The target is the ribosomal silencing factor RsfS from Bacillota: MTREPGSGSRKLALLAAETAADKKAHDVQLLEVGRVSIIADYFLLGTGTSATQVHAICDHLVEQLKKEGHQALRIEGYREGWWVVLDYGGLVIHIFQPEARAFYDLERLWSEAPPVDLRTP

The starting antibody Fv, with each chain numbered sequentially: VH: QVQLQQSGPRLVRPSQTLSLTCAISGDSVNAYLIGWSWIRQSPSRGLEWLGRTAYLGKWDNEYAVSVKSRITVNPDTSRNQFTLQLNSVTPEDTALYYCARGPLPPREGGLDYWGQGTLVTVSS VL: QSALTQPASVSGSPGQSITISCTGTSSDIGRYNLVTWYQQHPDKAPKVLLYYVSYRPSGVSSRFSGSKSGNTASLTISGLQAEDQADYHCSSGTTGGRYVFGGGTKLTVL

Predicted starting complex, target first:
Amino acid sequence: MTREPGSGSRKLALLAAETAADKKAHDVQLLEVGRVSIIADYFLLGTGTSATQVHAICDHLVEQLKKEGHQALRIEGYREGWWVVLDYGGLVIHIFQPEARAFYDLERLWSEAPPVDLRTP
Amino acid sequence: QVQLQQSGPRLVRPSQTLSLTCAISGDSVNAYLIGWSWIRQSPSRGLEWLGRTAYLGKWDNEYAVSVKSRITVNPDTSRNQFTLQLNSVTPEDTALYYCARGPLPPREGGLDYWGQGTLVTVSS
Amino acid sequence: QSALTQPASVSGSPGQSITISCTGTSSDIGRYNLVTWYQQHPDKAPKVLLYYVSYRPSGVSSRFSGSKSGNTASLTISGLQAEDQADYHCSSGTTGGRYVFGGGTKLTVL
Repeated sequence: MTREPGSGSRKLALLAAETAADKKAHDVQLLEVGRVSIIADYFLLGTGTSATQVHAICDHLVEQLKKEGHQALRIEGYREGWWVVLDYGGLVIHIFQPEARAFYDLERLWSEAPPVDLRTP
Repeated sequence: QVQLQQSGPRLVRPSQTLSLTCAISGDSVNAYLIGWSWIRQSPSRGLEWLGRTAYLGKWDNEYAVSVKSRITVNPDTSRNQFTLQLNSVTPEDTALYYCARGPLPPREGGLDYWGQGTLVTVSS
Repeated sequence: QSALTQPASVSGSPGQSITISCTGTSSDIGRYNLVTWYQQHPDKAPKVLLYYVSYRPSGVSSRFSGSKSGNTASLTISGLQAEDQADYHCSSGTTGGRYVFGGGTKLTVL
């Protein structure tokens, strides 16, 4: 798997963050993990309140990113809908139920990674 | 296909450090979202999860509260293995020690591959 | 003491159904869907039967089923067979990204 850092990965990451928020994911956060790890350029974190909402958010992300020419390389945890990872290489998307997000506390683990400011005027 | 091979001493004196090694084949110790755990088993306590190391994009360790002050679990990517160090052992640490692979959520599947077990006796 | 409570032993006759309970707290079983059940035959390492409370790995018989209600998880074995005689362990995720086990249950097939 080859990661493609730079403006391409950032553009994809921002699209994914907007897409998750449009489908009502809670606490959407985009982290620039590429500053501190080789695993990816960005992590997107978002929360759905039920397995049904997690599935809906993930389905929407997969559909919208496919329309923009991006296919997930790997999807993990979809069946359970408790914590789903959508791996796009340079971008790794994490969609959790609240208890799953609290269990591993990825924000604390990745506290050194710069957050991306998603507020727009 | 994944295999875990344990090594280390079977007899340790009280107050010393118990050190065990788990060599991995068929997977990589730095595989993303895979936990590499140590578990022990005794007739009086049953199974007891001691702790794990995992690569979550950076290395993360978690330990059971009961041993947190004495335990270290370290990965070794160059040898594709991970180790247990348990300091200041007493006879109560006598147990059958296992290493195990466990995918973490979202890849959860429980502890799906186990080493062969090492019976460690702590005695003068 | 183990963090999760299981009965020390259960027994059943071939063909019967039995249920093994695993009781925790609102900080483990009651909070997370990270219940795993293991089967352990003598002199062997434990083997996963169920994870995420009720999901069976490939190769595990549909006679094994799991559920939870509140702070209690249950393993049900239907159509009991002699080969089911073993120790059964539950585990759960708990606060701080940690895991805990139950004390284990010895199943005797009569």

All structures and binding outcomes here are computed predictions, not measurements.

## Step 1: Heavy-chain G57N

In CDR-H2, G57 hydrogen-bonds through its backbone to target S37. The predicted effect of G57N on affinity is detrimental. N57 bonds to the backbone of target L109 and packs against W110, but heavy-chain K58 loses its hold on both. Asparagine seems to displace a useful neighbour while giving up the S37 bond.

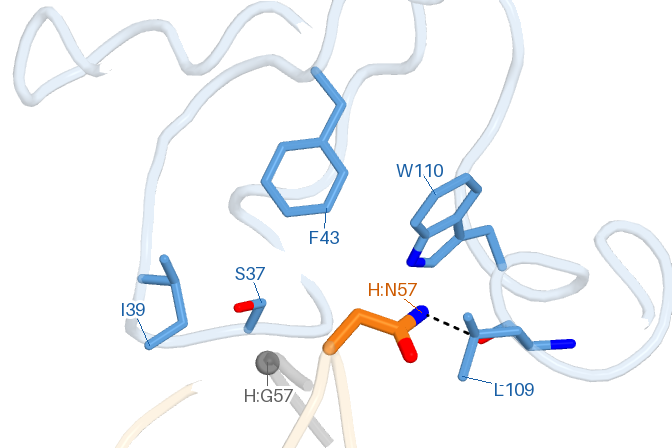
Heavy-chain G57N, with the old residue gray, the new one orange, and target residues including S37, L109 and W110 blue. Each close-up shows one of several predicted models, with close polar atoms joined by dashes; the text counts only contacts that most of the models share.

## Step 2: Heavy-chain L104V

L104 in CDR-H3 rests against target Y104. L104V is a predicted regression from the template, the best design so far. Valine keeps the same partner, so the contacts do not explain the loss.

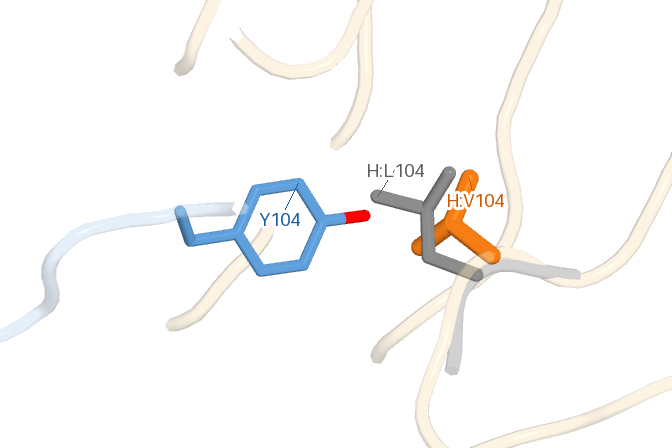
Heavy-chain L104V beside target Y104.

## Step 3: Heavy-chain L104A/R107E, light-chain G97A

Heavy-chain L104 and R107 touch target Y104 and E76 respectively, while light-chain G97 in CDR-L3 shares a backbone hydrogen bond with target F103. Modelled affinity comes out about even, and the template stays.

A104 makes little contact, E107 puts negative charge near target E76, and A97 trades the bond for packing on F103. New contacts from heavy-chain Y32 and L33 to target R74 and V85 may compensate.

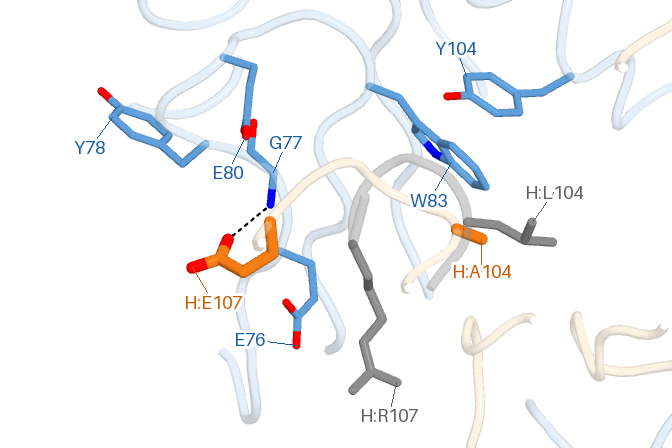
Heavy-chain L104A/R107E with target E76, W83 and Y104.

## Step 4: Heavy-chain R107L

R107 lies against target E76. The expected effect of R107L on affinity is harmful. Leucine still touches E76, but a hydrophobic side chain is probably a poorer neighbour for a carboxylate.

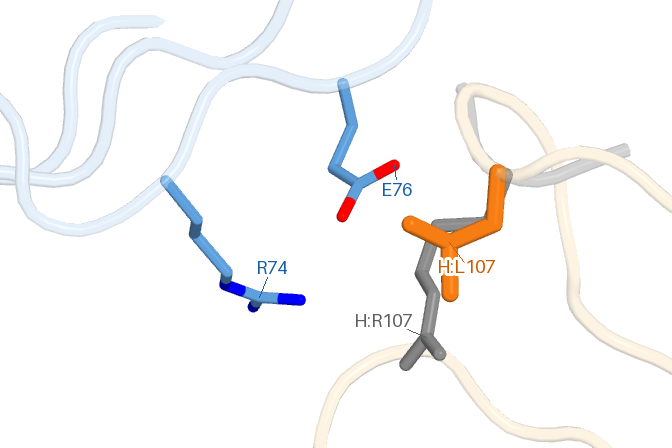
Heavy-chain R107L near target R74 and E76.

## Step 5: Heavy-chain P105L

P105 in CDR-H3 contacts target W82, W83 and Y104. P105L is a predicted improvement and becomes the template.

Leucine takes over target E76, W83 and V85 from heavy-chain P106, which shifts to W82. Heavy-chain L104 gains a backbone hydrogen bond to target Y104, and heavy-chain L33 reaches V85. A longer aliphatic side chain and a freer backbone may fit these target strands better.

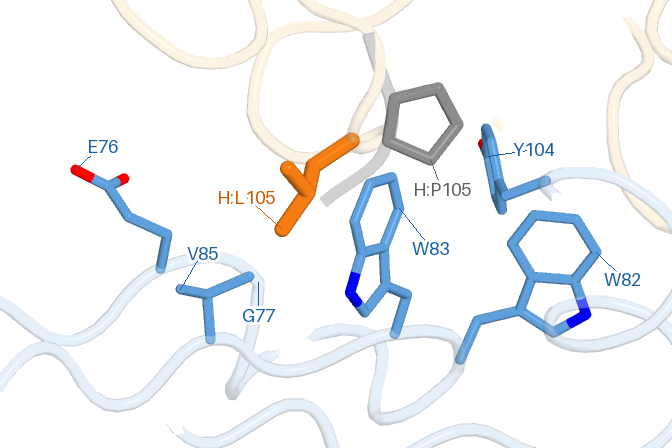
Heavy-chain P105L among target E76, W82, W83 and V85.

## Step 6: Heavy-chain P106M, light-chain Y51H

P106 now sits against target E80 and W82, while framework Y51 grazes target R79 and E80. Computed affinity comes out far behind the template. M106 only brushes proline's partners, H51 makes no lasting contact, and heavy-chain R107 loses its salt bridge to target E76. Proline may help shape the loop, although neither edit is isolated.

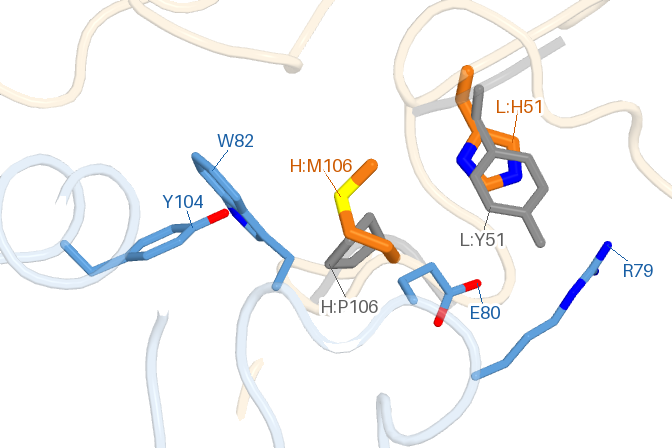
Heavy-chain P106M and light-chain Y51H with target R79, E80 and W82.

## Step 7: Heavy-chain G57N, light-chain R98I

G57 bonds to target S37, and R98 in CDR-L3 skims target F103. The predicted effect on affinity is strongly detrimental. The complex cannot be modelled reliably, so the new contacts are unknown. G57N was already unfavorable alone, but the share due to R98I is unclear.

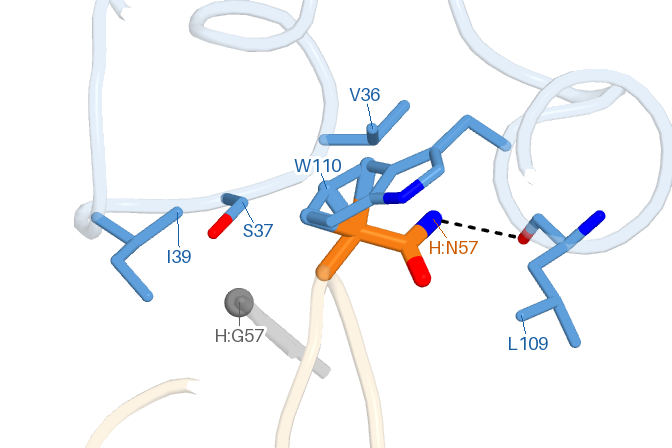
Heavy-chain G57N with target S37, L109 and W110.

## Step 8: Heavy-chain G102F/R107T

In CDR-H3, G102 has no stable target contact, while R107 forms a salt bridge with target E76. The pair is a computed improvement and is carried forward.

F102 also stays off the target, and T107 only grazes target G77 and E80. However, light-chain N33 gains packing on target W82, and light-chain Y52 bonds to the backbone of E80. The benefit may be indirect, through loop positioning, and could come from either edit.

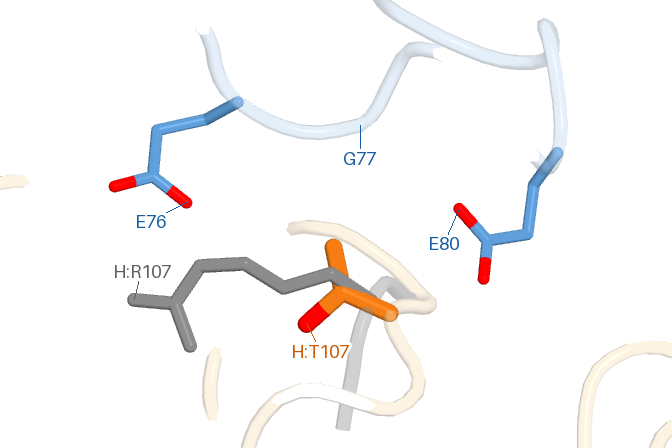
Heavy-chain R107T near target E76, G77 and E80.

## Step 9: Heavy-chain G35A/Y55W/L105I

G35 in CDR-H1 has no steady partner, Y55 in CDR-H2 brushes target S37, I38 and I39, and L105 covers target E76, W83 and V85. Predicted affinity comes out ahead, making this the template.

A35 remains out of contact, W55 skims target I39, and I105 keeps leucine's partners. The light-chain Y52 hydrogen bond and some packing on target W82 disappear. The contacts do not explain the gain, though isoleucine's branching might improve the fit.

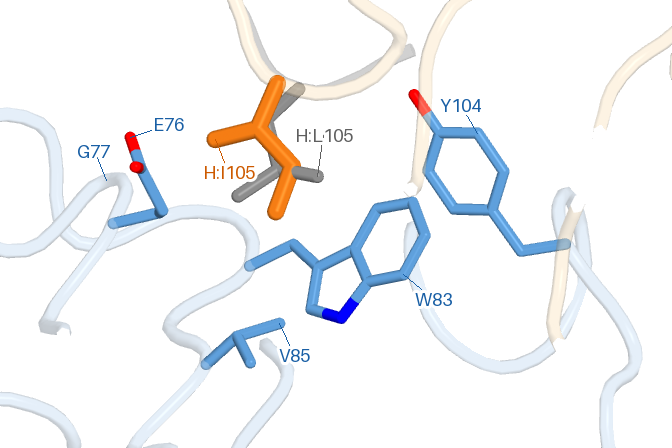
Heavy-chain L105I against target E76, W83 and V85.

## Step 10: Heavy-chain D60S/P106E, light-chain L34F

D60 in CDR-H2 touches target L109, P106 grazes target E80, and L34 in CDR-L1 packs against target W82 and F103. The variant is a large predicted regression.

S60 keeps its contact, E106 sits near the like-charged E80, and F34 leaves W82 to lie on target A100, F103 and Y104. Salt bridges from heavy-chain E108 to target R79 and from light-chain R31 to target E99 are lost. Both repulsion and added bulk could contribute.

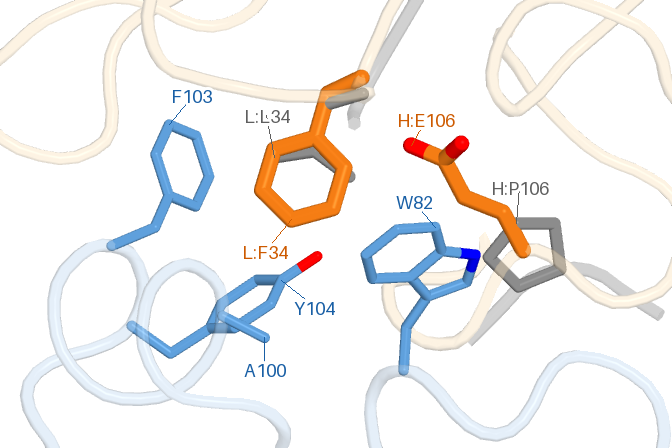
Light-chain L34F and heavy-chain P106E with target W82, A100, F103 and Y104.

## Step 11: Heavy-chain W55Y

W55 lightly touches target I39. No real effect on affinity is expected from restoring tyrosine, and the template keeps W55. Y55 again brushes the target loop from S37 to I39. This suggests that the gain in step 9 came from G35A, L105I or both.

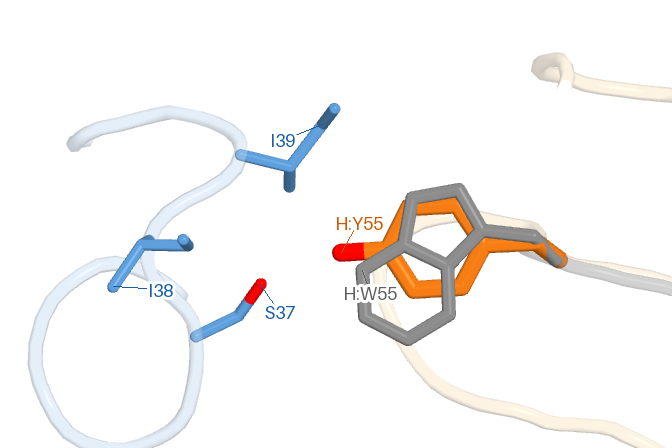
Heavy-chain W55Y beside target S37, I38 and I39.

## Step 12: Heavy-chain D60N, light-chain Y99L

D60 rests on target L109, and Y99 in CDR-L3 on target F103. The pair is modelled as a steep regression from the template. N60 retains its contact, whereas L99 falls away from the target. Lost aromatic packing is the likelier cause, although the edits are not separated.

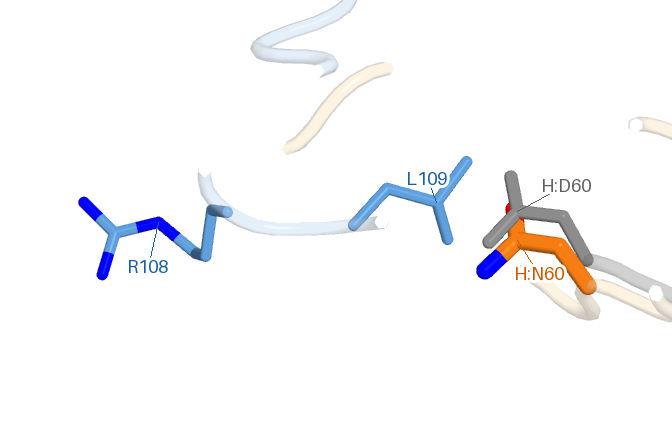
Heavy-chain D60N near target R108 and L109.

## Step 13: Heavy-chain I105L, light-chain Y32F

I105 contacts target E76, W83 and V85, while Y32 in CDR-L1 contacts target E99 and F103. Computed affinity comes out behind the template. Both replacements keep those partners, but heavy-chain E108 loses its salt bridge to target R79. This fits a preference for isoleucine, though the missing tyrosine hydroxyl could also be responsible.

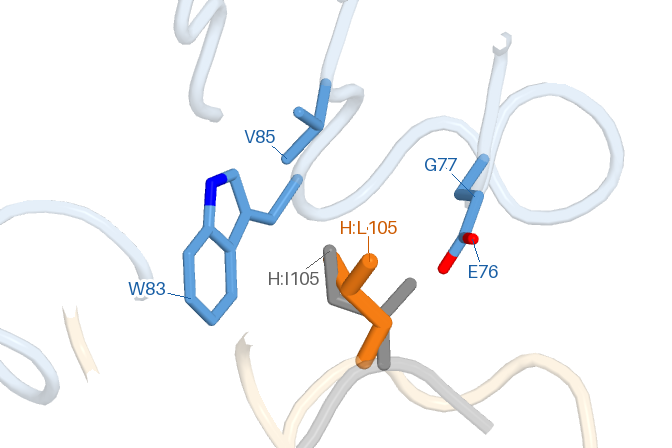
Heavy-chain I105L with target E76, W83 and V85.

## Step 14: Light-chain L34P

L34 spans target W82 and F103. The predicted effect of L34P on affinity is severely detrimental. Proline reaches only W82, and light-chain Y32 loses target E99. Proline is probably too short to cover both rings and may distort CDR-L1.

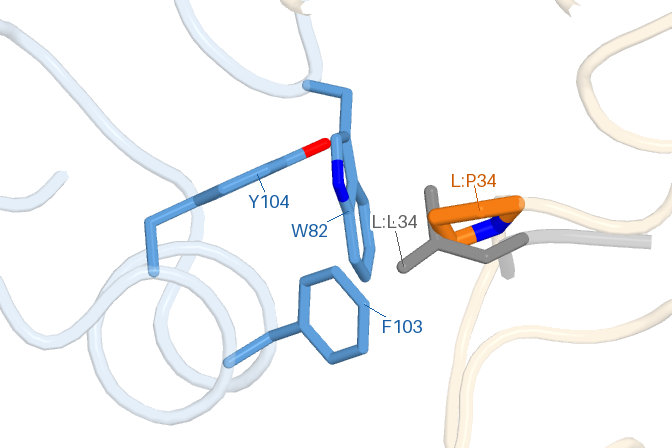
Light-chain L34P beside target W82, F103 and Y104.

## Step 15: Heavy-chain D60R

D60 lies against target L109. D60R brings essentially no predicted change, so the template is retained. Arginine keeps that contact and bonds to the backbone of target Y104, but approaches the positive target R108. The bond and the repulsion may cancel.

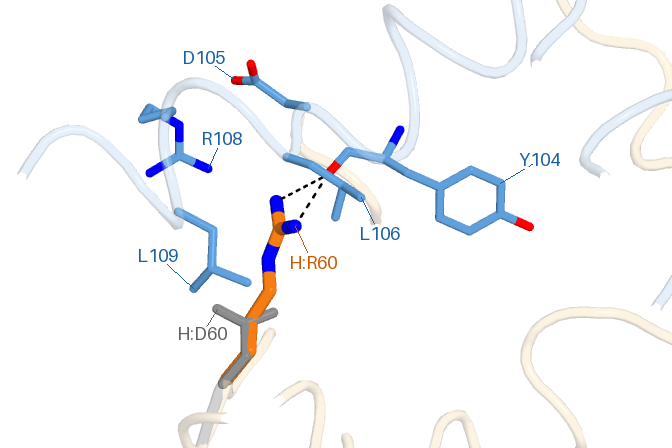
Heavy-chain D60R with target Y104, R108 and L109.

## Step 16: Heavy-chain Y32Q

Y32 in CDR-H1 packs against target I39. The modelled affinity of Y32Q comes out behind the template. Glutamine still reaches I39, but its flexible, polar side chain probably covers that hydrophobic residue less well than a ring does.

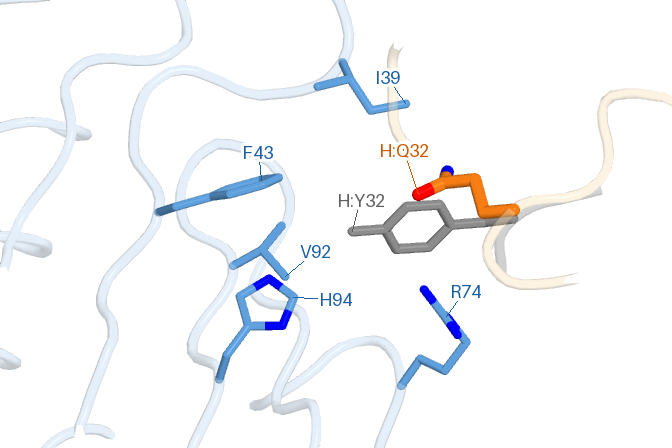
Heavy-chain Y32Q near target I39, F43 and R74.

## The resulting design

The best design is the template from step 9: VH: QVQLQQSGPRLVRPSQTLSLTCAISGDSVNAYLIAWSWIRQSPSRGLEWLGRTAWLGKWDNEYAVSVKSRITVNPDTSRNQFTLQLNSVTPEDTALYYCARFPLIPTEGGLDYWGQGTLVTVSS VL: QSALTQPASVSGSPGQSITISCTGTSSDIGRYNLVTWYQQHPDKAPKVLLYYVSYRPSGVSSRFSGSKSGNTASLTISGLQAEDQADYHCSSGTTGGRYVFGGGTKLTVL

It carries heavy-chain G35A/Y55W/G102F/P105I/R107T with an unchanged light chain. Its interface is modelled with confidence, and it is predicted to bind far better than the starting Fv.

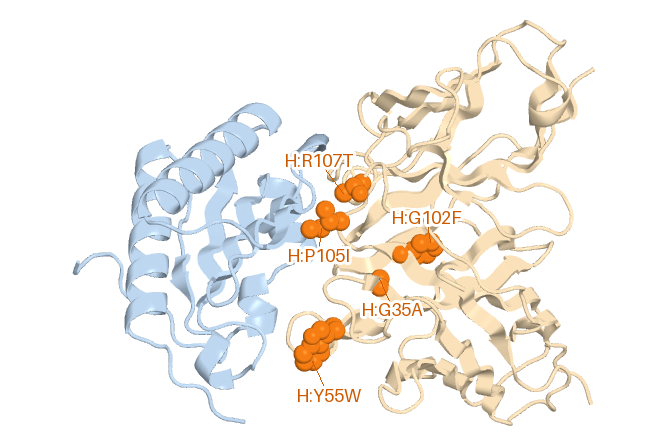
The final complex, with the target pale blue, the binder pale orange and side chains that differ from the start as orange spheres.

The predictions favor a binder that covers the target's hydrophobic W82, W83, V85 and F103. Heavy-chain position 105 does best with a branched aliphatic side chain: leucine beats proline, and isoleucine may be better still. Light-chain L34 spans target W82 and F103, supported by aromatic light-chain Y32, Y52 and Y99.

Around this patch, the models favor an aromatic heavy-chain Y32 on target I39, leucine over valine at heavy-chain 104, and glycine at heavy-chain 57, which leaves the adjacent K58 on target L109 and W110. Heavy-chain E108 and light-chain R31 supply opposite charges for target R79 and E99. Heavy-chain 55 accepts tyrosine or tryptophan, and heavy-chain 60 aspartate or arginine.

The predictions argue most directly against light-chain L34P and heavy-chain G57N, L104V, R107L and Y32Q. Replacing heavy-chain P106 or light-chain Y99 also looks risky, although that evidence comes only from combined edits.